User: The target is a DUF4326 domain-containing protein from Actinomycetes: MPHRVRVEGDRYHGHVPEGAIYVGRAAPGLKRSPYANPHAVDKACRACGGKVHDRAEMMELYRLHLRDHPDLVAAARRELAGHDLACWCRPDQPCHADVLLDVAAGKGP

The starting nanobody, numbered sequentially along its chain, is: QVQLQESGGGLVQAGGSLRLSCTTSGFTSDIYTSSWFRQAPGEEREFVGAIDGFFGDADYADSVKGRFTISRDNAKNTFYLQMNSLKTEDTAVYYCAKSESLLYTRLEEGYDYWGQGTQVTVSS

Predicted complex (target, then binder):
Amino acid sequence: MPHRVRVEGDRYHGHVPEGAIYVGRAAPGLKRSPYANPHAVDKACRACGGKVHDRAEMMELYRLHLRDHPDLVAAARRELAGHDLACWCRPDQPCHADVLLDVAAGKGP
Amino acid sequence: QVQLQESGGGLVQAGGSLRLSCTTSGFTSDIYTSSWFRQAPGEEREFVGAIDGFFGDADYADSVKGRFTISRDNAKNTFYLQMNSLKTEDTAVYYCAKSESLLYTRLEEGYDYWGQGTQVTVSS
Repeated sequence: MPHRVRVEGDRYHGHVPEGAIYVGRAAPGLKRSPYANPHAVDKACRACGGKVHDRAEMMELYRLHLRDHPDLVAAARRELAGHDLACWCRPDQPCHADVLLDVAAGKGP
Repeated sequence: QVQLQESGGGLVQAGGSLRLSCTTSGFTSDIYTSSWFRQAPGEEREFVGAIDGFFGDADYADSVKGRFTISRDNAKNTFYLQMNSLKTEDTAVYYCAKSESLLYTRLEEGYDYWGQGTQVTVSS
């Protein structure tokens, strides 16, 4: 039963819990994941010409991103299934890793 | 069937440059991770660098960082290792490798397909 887990430590000293796969953007000591969310929330989103998205909009845009990349979805099902997924988001906020958990379990994006 | 073939190896003087190519065939997608490894006589095979197929982000072993660059040309099904400022310690057989994974790893066990290797010899 895989879960979303939060990267431990602060932004400059992040540690991915053992067994978890990092799915976030580049940060000191952490390479940008191929599964990183290309859409910004609550600030200007470069992928959308500077439009500012709330979190619900961002989540839908991430689902659309995956629908546009079926090879990324196929890879997520092979590689992410059964693994906890690590990102920076607070546990009480929806995030792109929640979509990836569902997709890796066989649900559609 | 999946195939990888290295080319471009040879003899080069220290301080010189050489570009290796890895031509691939049989992969169903451009997004998979591509890597270079090397093996000196009597040594274990060691990671040189990798480039992810989705964003093109590259990572390098500390011993080659700043001197070596991985690039790709998906239209030619080829990825490259540009080696500059070569040292005698860079002498090795160089192998290209590819996985059906987007996830980066420095471990050779994370790569499913391997070329046969090309010799690079750096003379003083």

Advisor: Every structure and outcome here is a computed view of the interface, not a laboratory measurement.

User: What does D52E in the binder's CDR2 do?

Advisor: Predicted affinity rises, and this variant becomes the incumbent, the design to beat. D52 has no consistent contact, whereas E52 rests against target P34. The charge is unchanged, so the extra methylene probably supplies the reach.

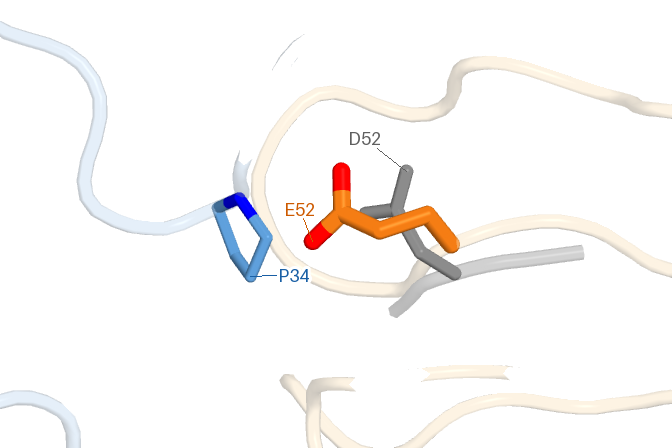
D52E beside target P34, with the old side chain gray, the new one orange and the target's residues blue. The close-ups each come from a single predicted structure, whose polar contacts are dashed; the text counts only contacts that most of the models share.

User: What about I31K in CDR1?

Advisor: The modelled interaction gets far weaker, so I31 stays. Isoleucine lies against target D71. Lysine might seem suited to that acid, but the variant has no reliably predicted placement, so contacts cannot explain the loss.

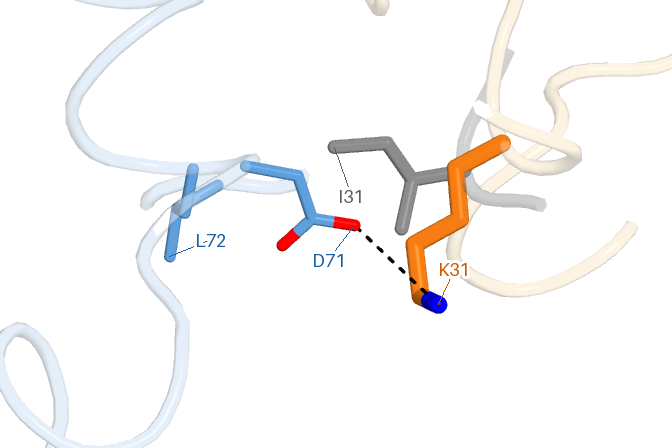
I31K with target D71 and L72.

User: And A58T in CDR2?

Advisor: Predicted affinity is about the same, and the incumbent stands. Alanine makes no lasting contact, and threonine only grazes target K31.

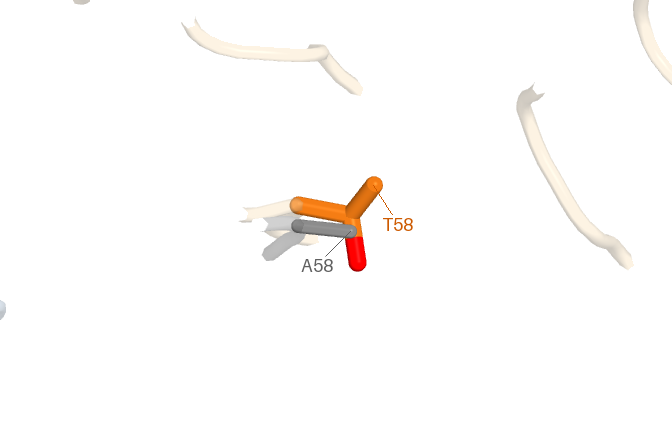
A58T, with no target residue near enough to draw.

User: How does L103M in CDR3 fare?

Advisor: The modelled interaction is essentially unchanged, so L103 remains. Methionine keeps leucine's contacts with target I21, P34 and E79 but not Y35, and binder D59 leaves target K31. One greasy chain apparently substitutes for another of similar size.

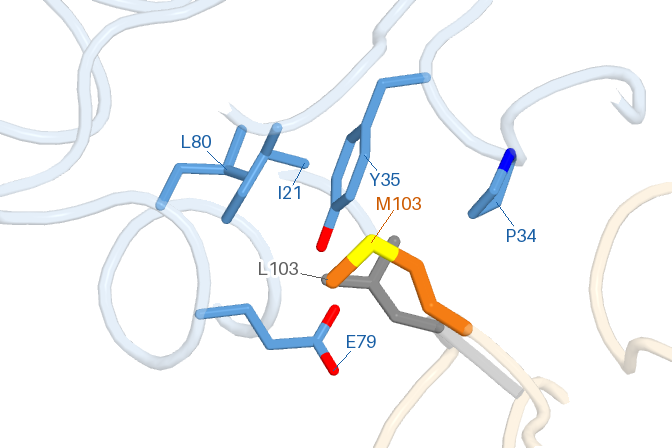
L103M among target I21, P34, Y35, E79 and L80.

User: What happens with F54V in CDR2?

Advisor: This variant is expected to be a stronger binder and becomes the incumbent. Phenylalanine lies against target H65, H69 and L72, while valine meets target P34 instead. Binder F55 also loses contact with target S33. A compact side chain may let CDR2 settle better against the proline.

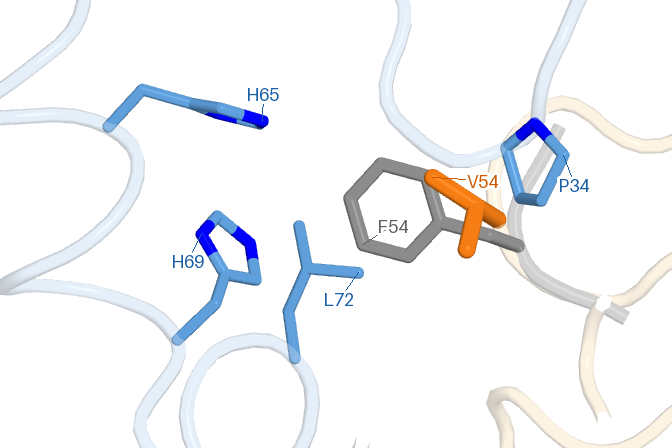
F54V with target P34, H65, H69 and L72.

User: What does A58T do on this background?

Advisor: Predicted affinity rises, and T58 joins E52 and V54 in the incumbent. Where alanine has no steady partner, threonine again just brushes target K31. Binder Y32 regains a hydrogen bond to target R78 and binder E52 its contact with target P34, while binder L103 leaves target E79. The benefit seems indirect and may depend on V54.

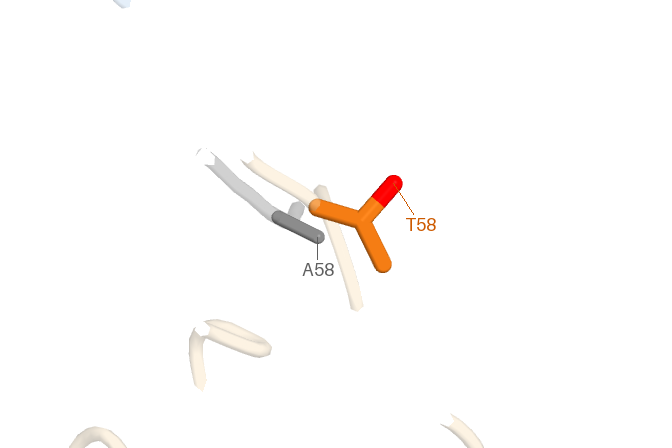
A58T, with no target residue close enough to show.

User: And E100K in CDR3?

Advisor: Predicted affinity holds level, so E100 stays. Both side chains only skim target R78 and E79, which may be why reversing the charge matters so little.

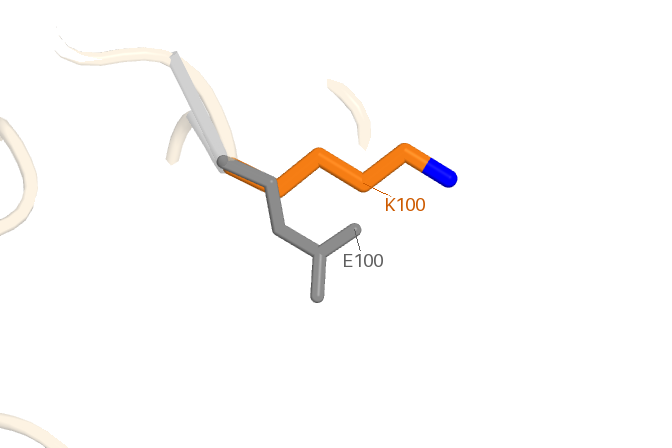
E100K, with no target residue within drawing range.

User: What about D57R in CDR2?

Advisor: Predicted affinity falls sharply, and the change is dropped. D57 forms a salt bridge with target R32, whereas the variant cannot be placed with confidence. Putting a positive charge opposite another is the likely cause.

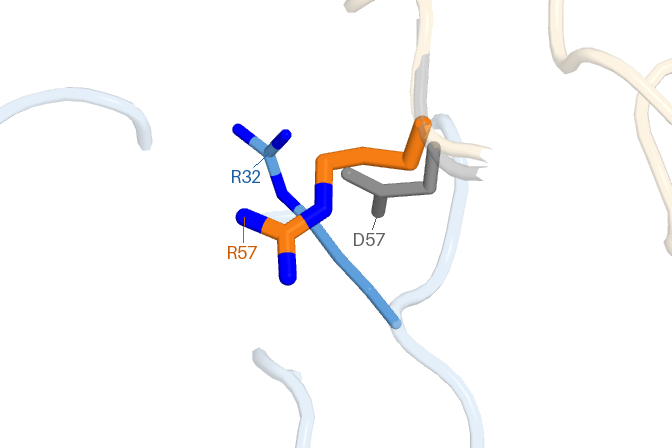
D57R with target R32.

User: How does E52R compare?

Advisor: It is expected to be a much weaker binder, so E52 is kept. Glutamate sits against target P34, but arginine hardly reaches that residue or target R32. Its positive charge is probably unwelcome beside this basic loop.

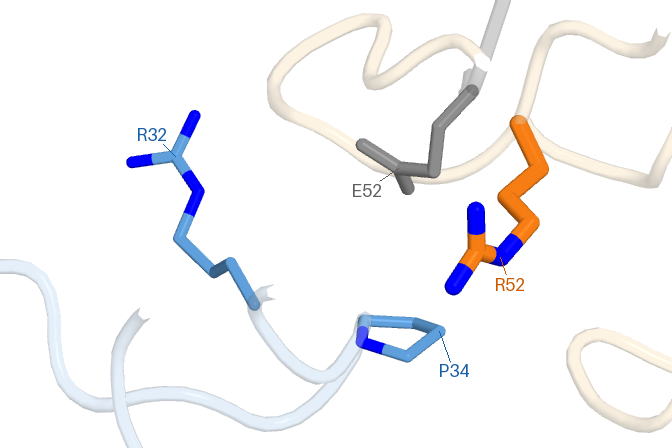
E52R with target R32 and P34.

User: What does S29Y in CDR1 do?

Advisor: The modelled interaction gets weaker, and S29 stays. Serine both touches target D71 and hydrogen-bonds to it. Tyrosine keeps only the touch, presumably because its ring carries the hydroxyl too far out.

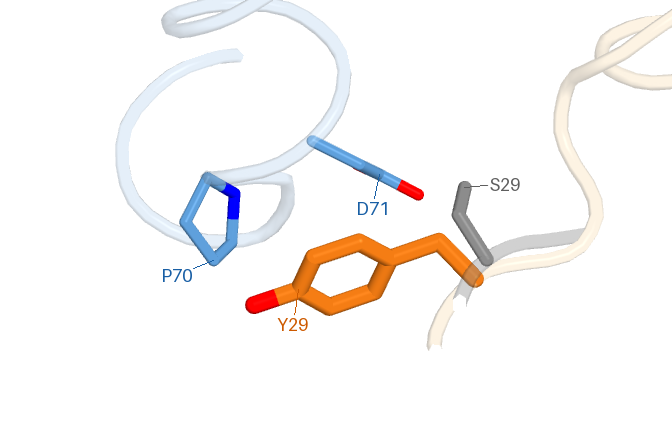
S29Y with target P70 and D71.

User: And I31S?

Advisor: Predicted affinity falls steeply, leaving the incumbent in place. Isoleucine covers target D71 and L72, while serine offers a hydrogen bond to D71. Binder Y32 also loses its bond to target R78. New contacts from binder L102 and L103 do not compensate, suggesting that nonpolar bulk matters at position 31.

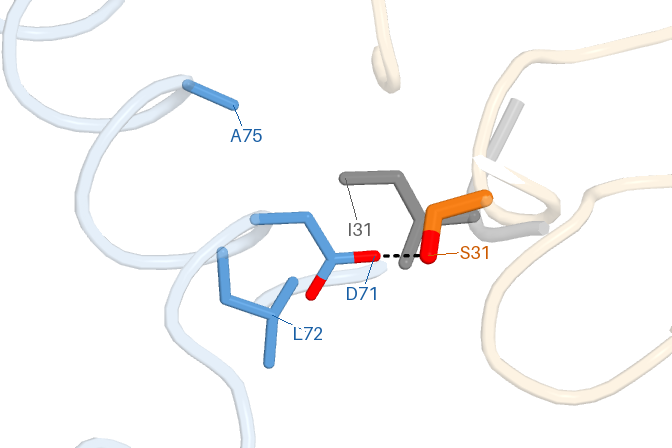
I31S with target D71, L72 and A75.

User: What happens with L103Y?

Advisor: A weaker binder is expected, so the change is not kept. In the incumbent, leucine rests on target I21. Tyrosine adds target S33, P34, Y35 and E79, with hydrogen bonds to S33 and the Y22 backbone. However, binder I31 loses target L72, and binder Y32 its bond to target R78. The larger ring may gain locally by unseating CDR1.

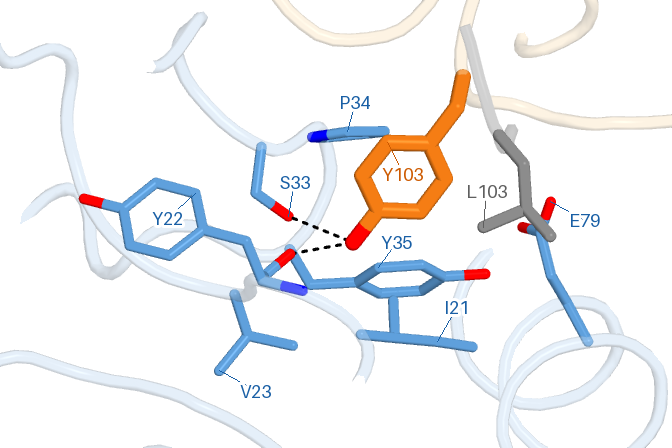
L103Y among target I21, Y22, S33, P34, Y35 and E79.

User: How about D57Q?

Advisor: The modelled interaction gets much weaker, and D57 remains. Glutamine still touches target R32 but cannot form the salt bridge, and binder I31 and E52 lose target L72 and P34, respectively. Together with D57R, this points to a need for negative charge.

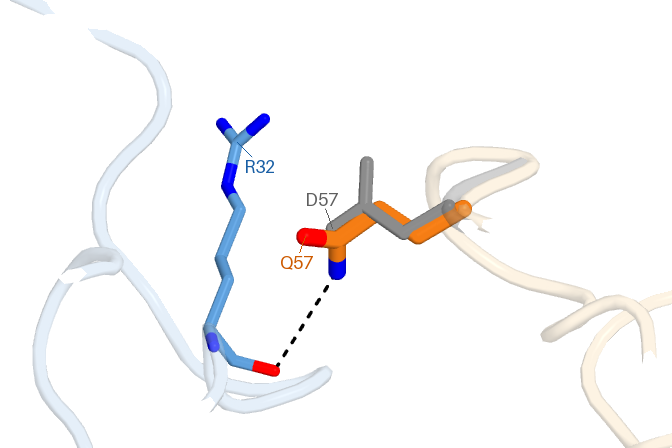
D57Q with target R32.

User: And L103V?

Advisor: Predicted affinity falls, so the incumbent keeps leucine. Valine gives up target I21 and only grazes target E79, probably because it is too short to reach the nonpolar surface.

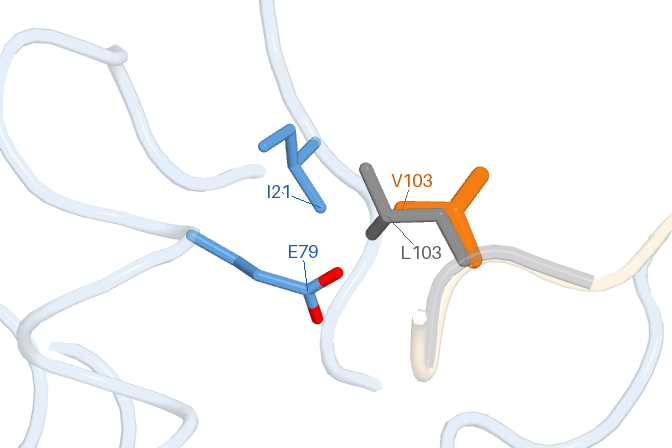
L103V with target I21 and E79.

User: What does L102F do next door?

Advisor: This variant is expected to bind far more weakly and is set aside. L102 nestles among target P34, Y35 and A75, with a backbone hydrogen bond to target E79. No trustworthy arrangement emerges for phenylalanine, so crowding of a snug site is only an inference.

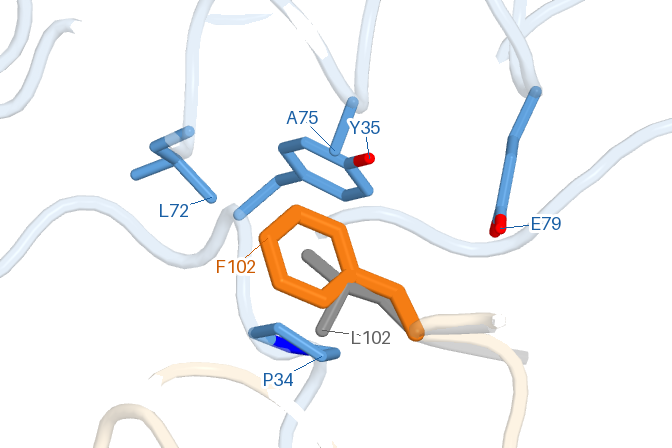
L102F among target P34, Y35, L72, A75 and E79.

User: What about S101H in CDR3?

Advisor: The modelled interaction weakens, and S101 stays. Serine hydrogen-bonds to target E79, which histidine scarcely touches. Binder I31 and E52 also part from target L72 and P34, so the ring may shift the wider fit.

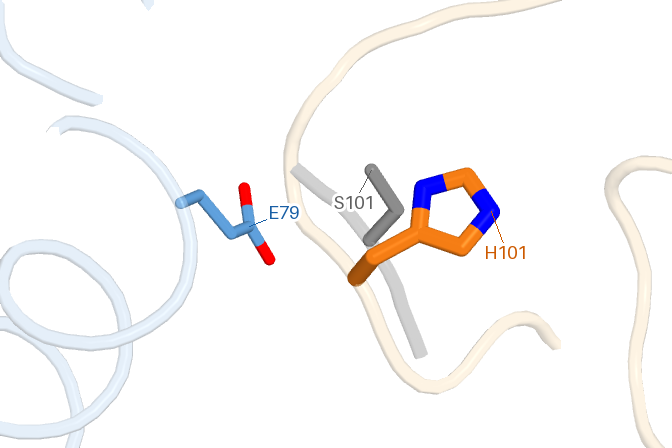
S101H with target E79.

User: How does I31V fare?

Advisor: Predicted affinity falls, and I31 is retained. Valine keeps target D71 but misses L72, although binder L103 picks up target E79. Isoleucine's extra carbon seems to provide the reach along the target helix.

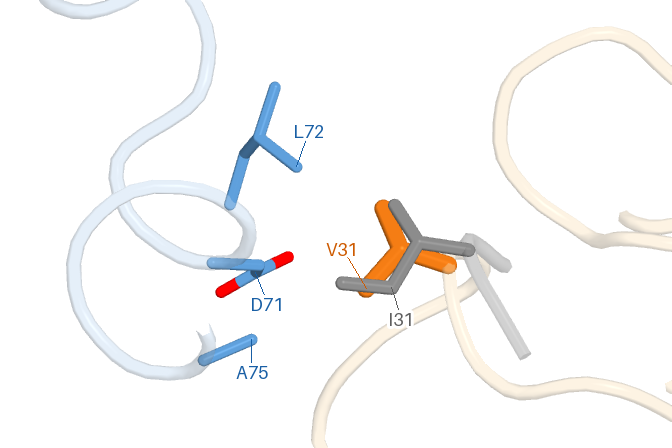
I31V with target D71, L72 and A75.

User: And S29R?

Advisor: It is expected to be a weaker binder, so the incumbent stands. Arginine touches target D71 without serine's hydrogen bond and brings positive charge near target R78, which loses its bond to binder Y32. Binder D30 also approaches target D71. Both like-charge pairings plausibly add to the cost.

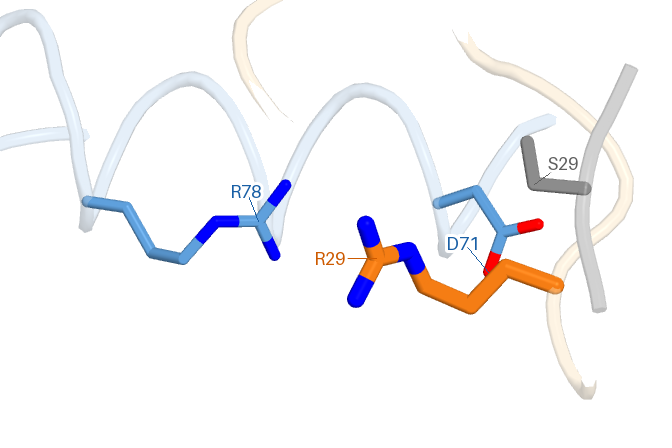
S29R with target D71 and R78.

User: What happens with S101N?

Advisor: The modelled interaction gets weaker, and serine is kept. Asparagine is polar too, yet the hydrogen bond to target E79 fades to a glancing contact. Binder I31, Y32 and E52 also lose target L72, R78 and P34, respectively. As with histidine, the larger side chain may not fit.

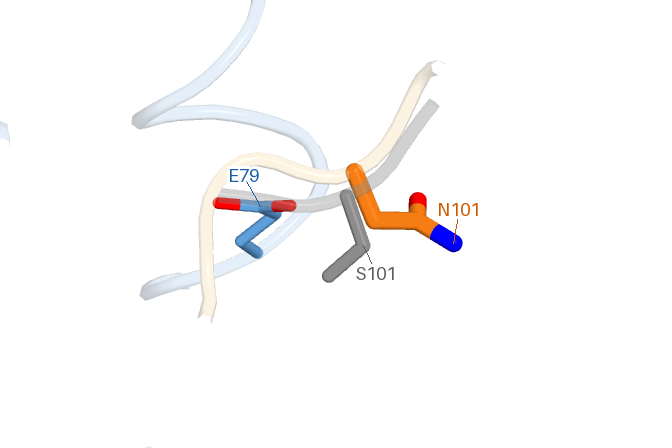
S101N with target E79.

User: Which design is best overall?

Advisor: The incumbent carrying D52E, F54V and A58T has a confidently modelled interface and is expected to be a far stronger binder than the start: QVQLQESGGGLVQAGGSLRLSCTTSGFTSDIYTSSWFRQAPGEEREFVGAIEGVFGDTDYADSVKGRFTISRDNAKNTFYLQMNSLKTEDTAVYYCAKSESLLYTRLEEGYDYWGQGTQVTVSS

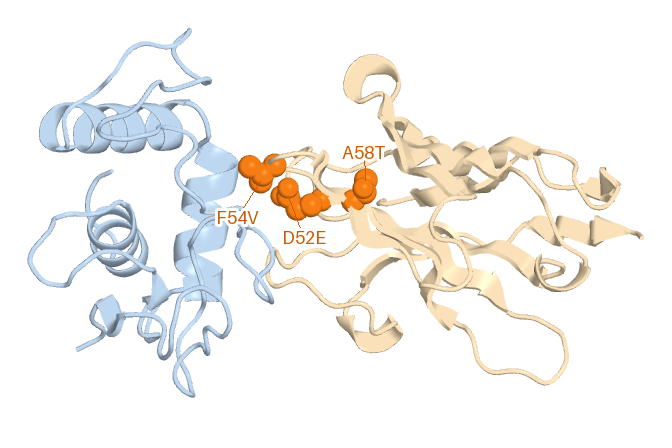
The final complex, with the target pale blue, the binder pale orange and side chains that differ from the start as orange spheres.

User: What does this target want from a binder?

Advisor: At the target loop around R32 and P34, the predictions favor an acidic CDR2, with D57 for the salt bridge, E52 for reach and a compact V54. Binder F55 and Y104 also lie against this loop, though no variant tests them. Binder T58 helps only once V54 is present.

Along the target's helical surface, they favor small hydroxyl side chains at binder S29 and S101, bonding to target D71 and E79, while binder Y32 bonds to target R78. They also favor closely sized aliphatic side chains: binder I31 against target D71 and L72, binder L102 among target P34, Y35 and A75, and leucine or methionine at binder position 103 against target I21.

On the binder, the predictions argue against positive charge at 29, 31, 52 and 57, larger residues at 29 and 101, aromatic rings at 102 and 103, and shorter chains at 31 and 103. Extra contacts at one position need not raise predicted affinity when others are lost across the interface.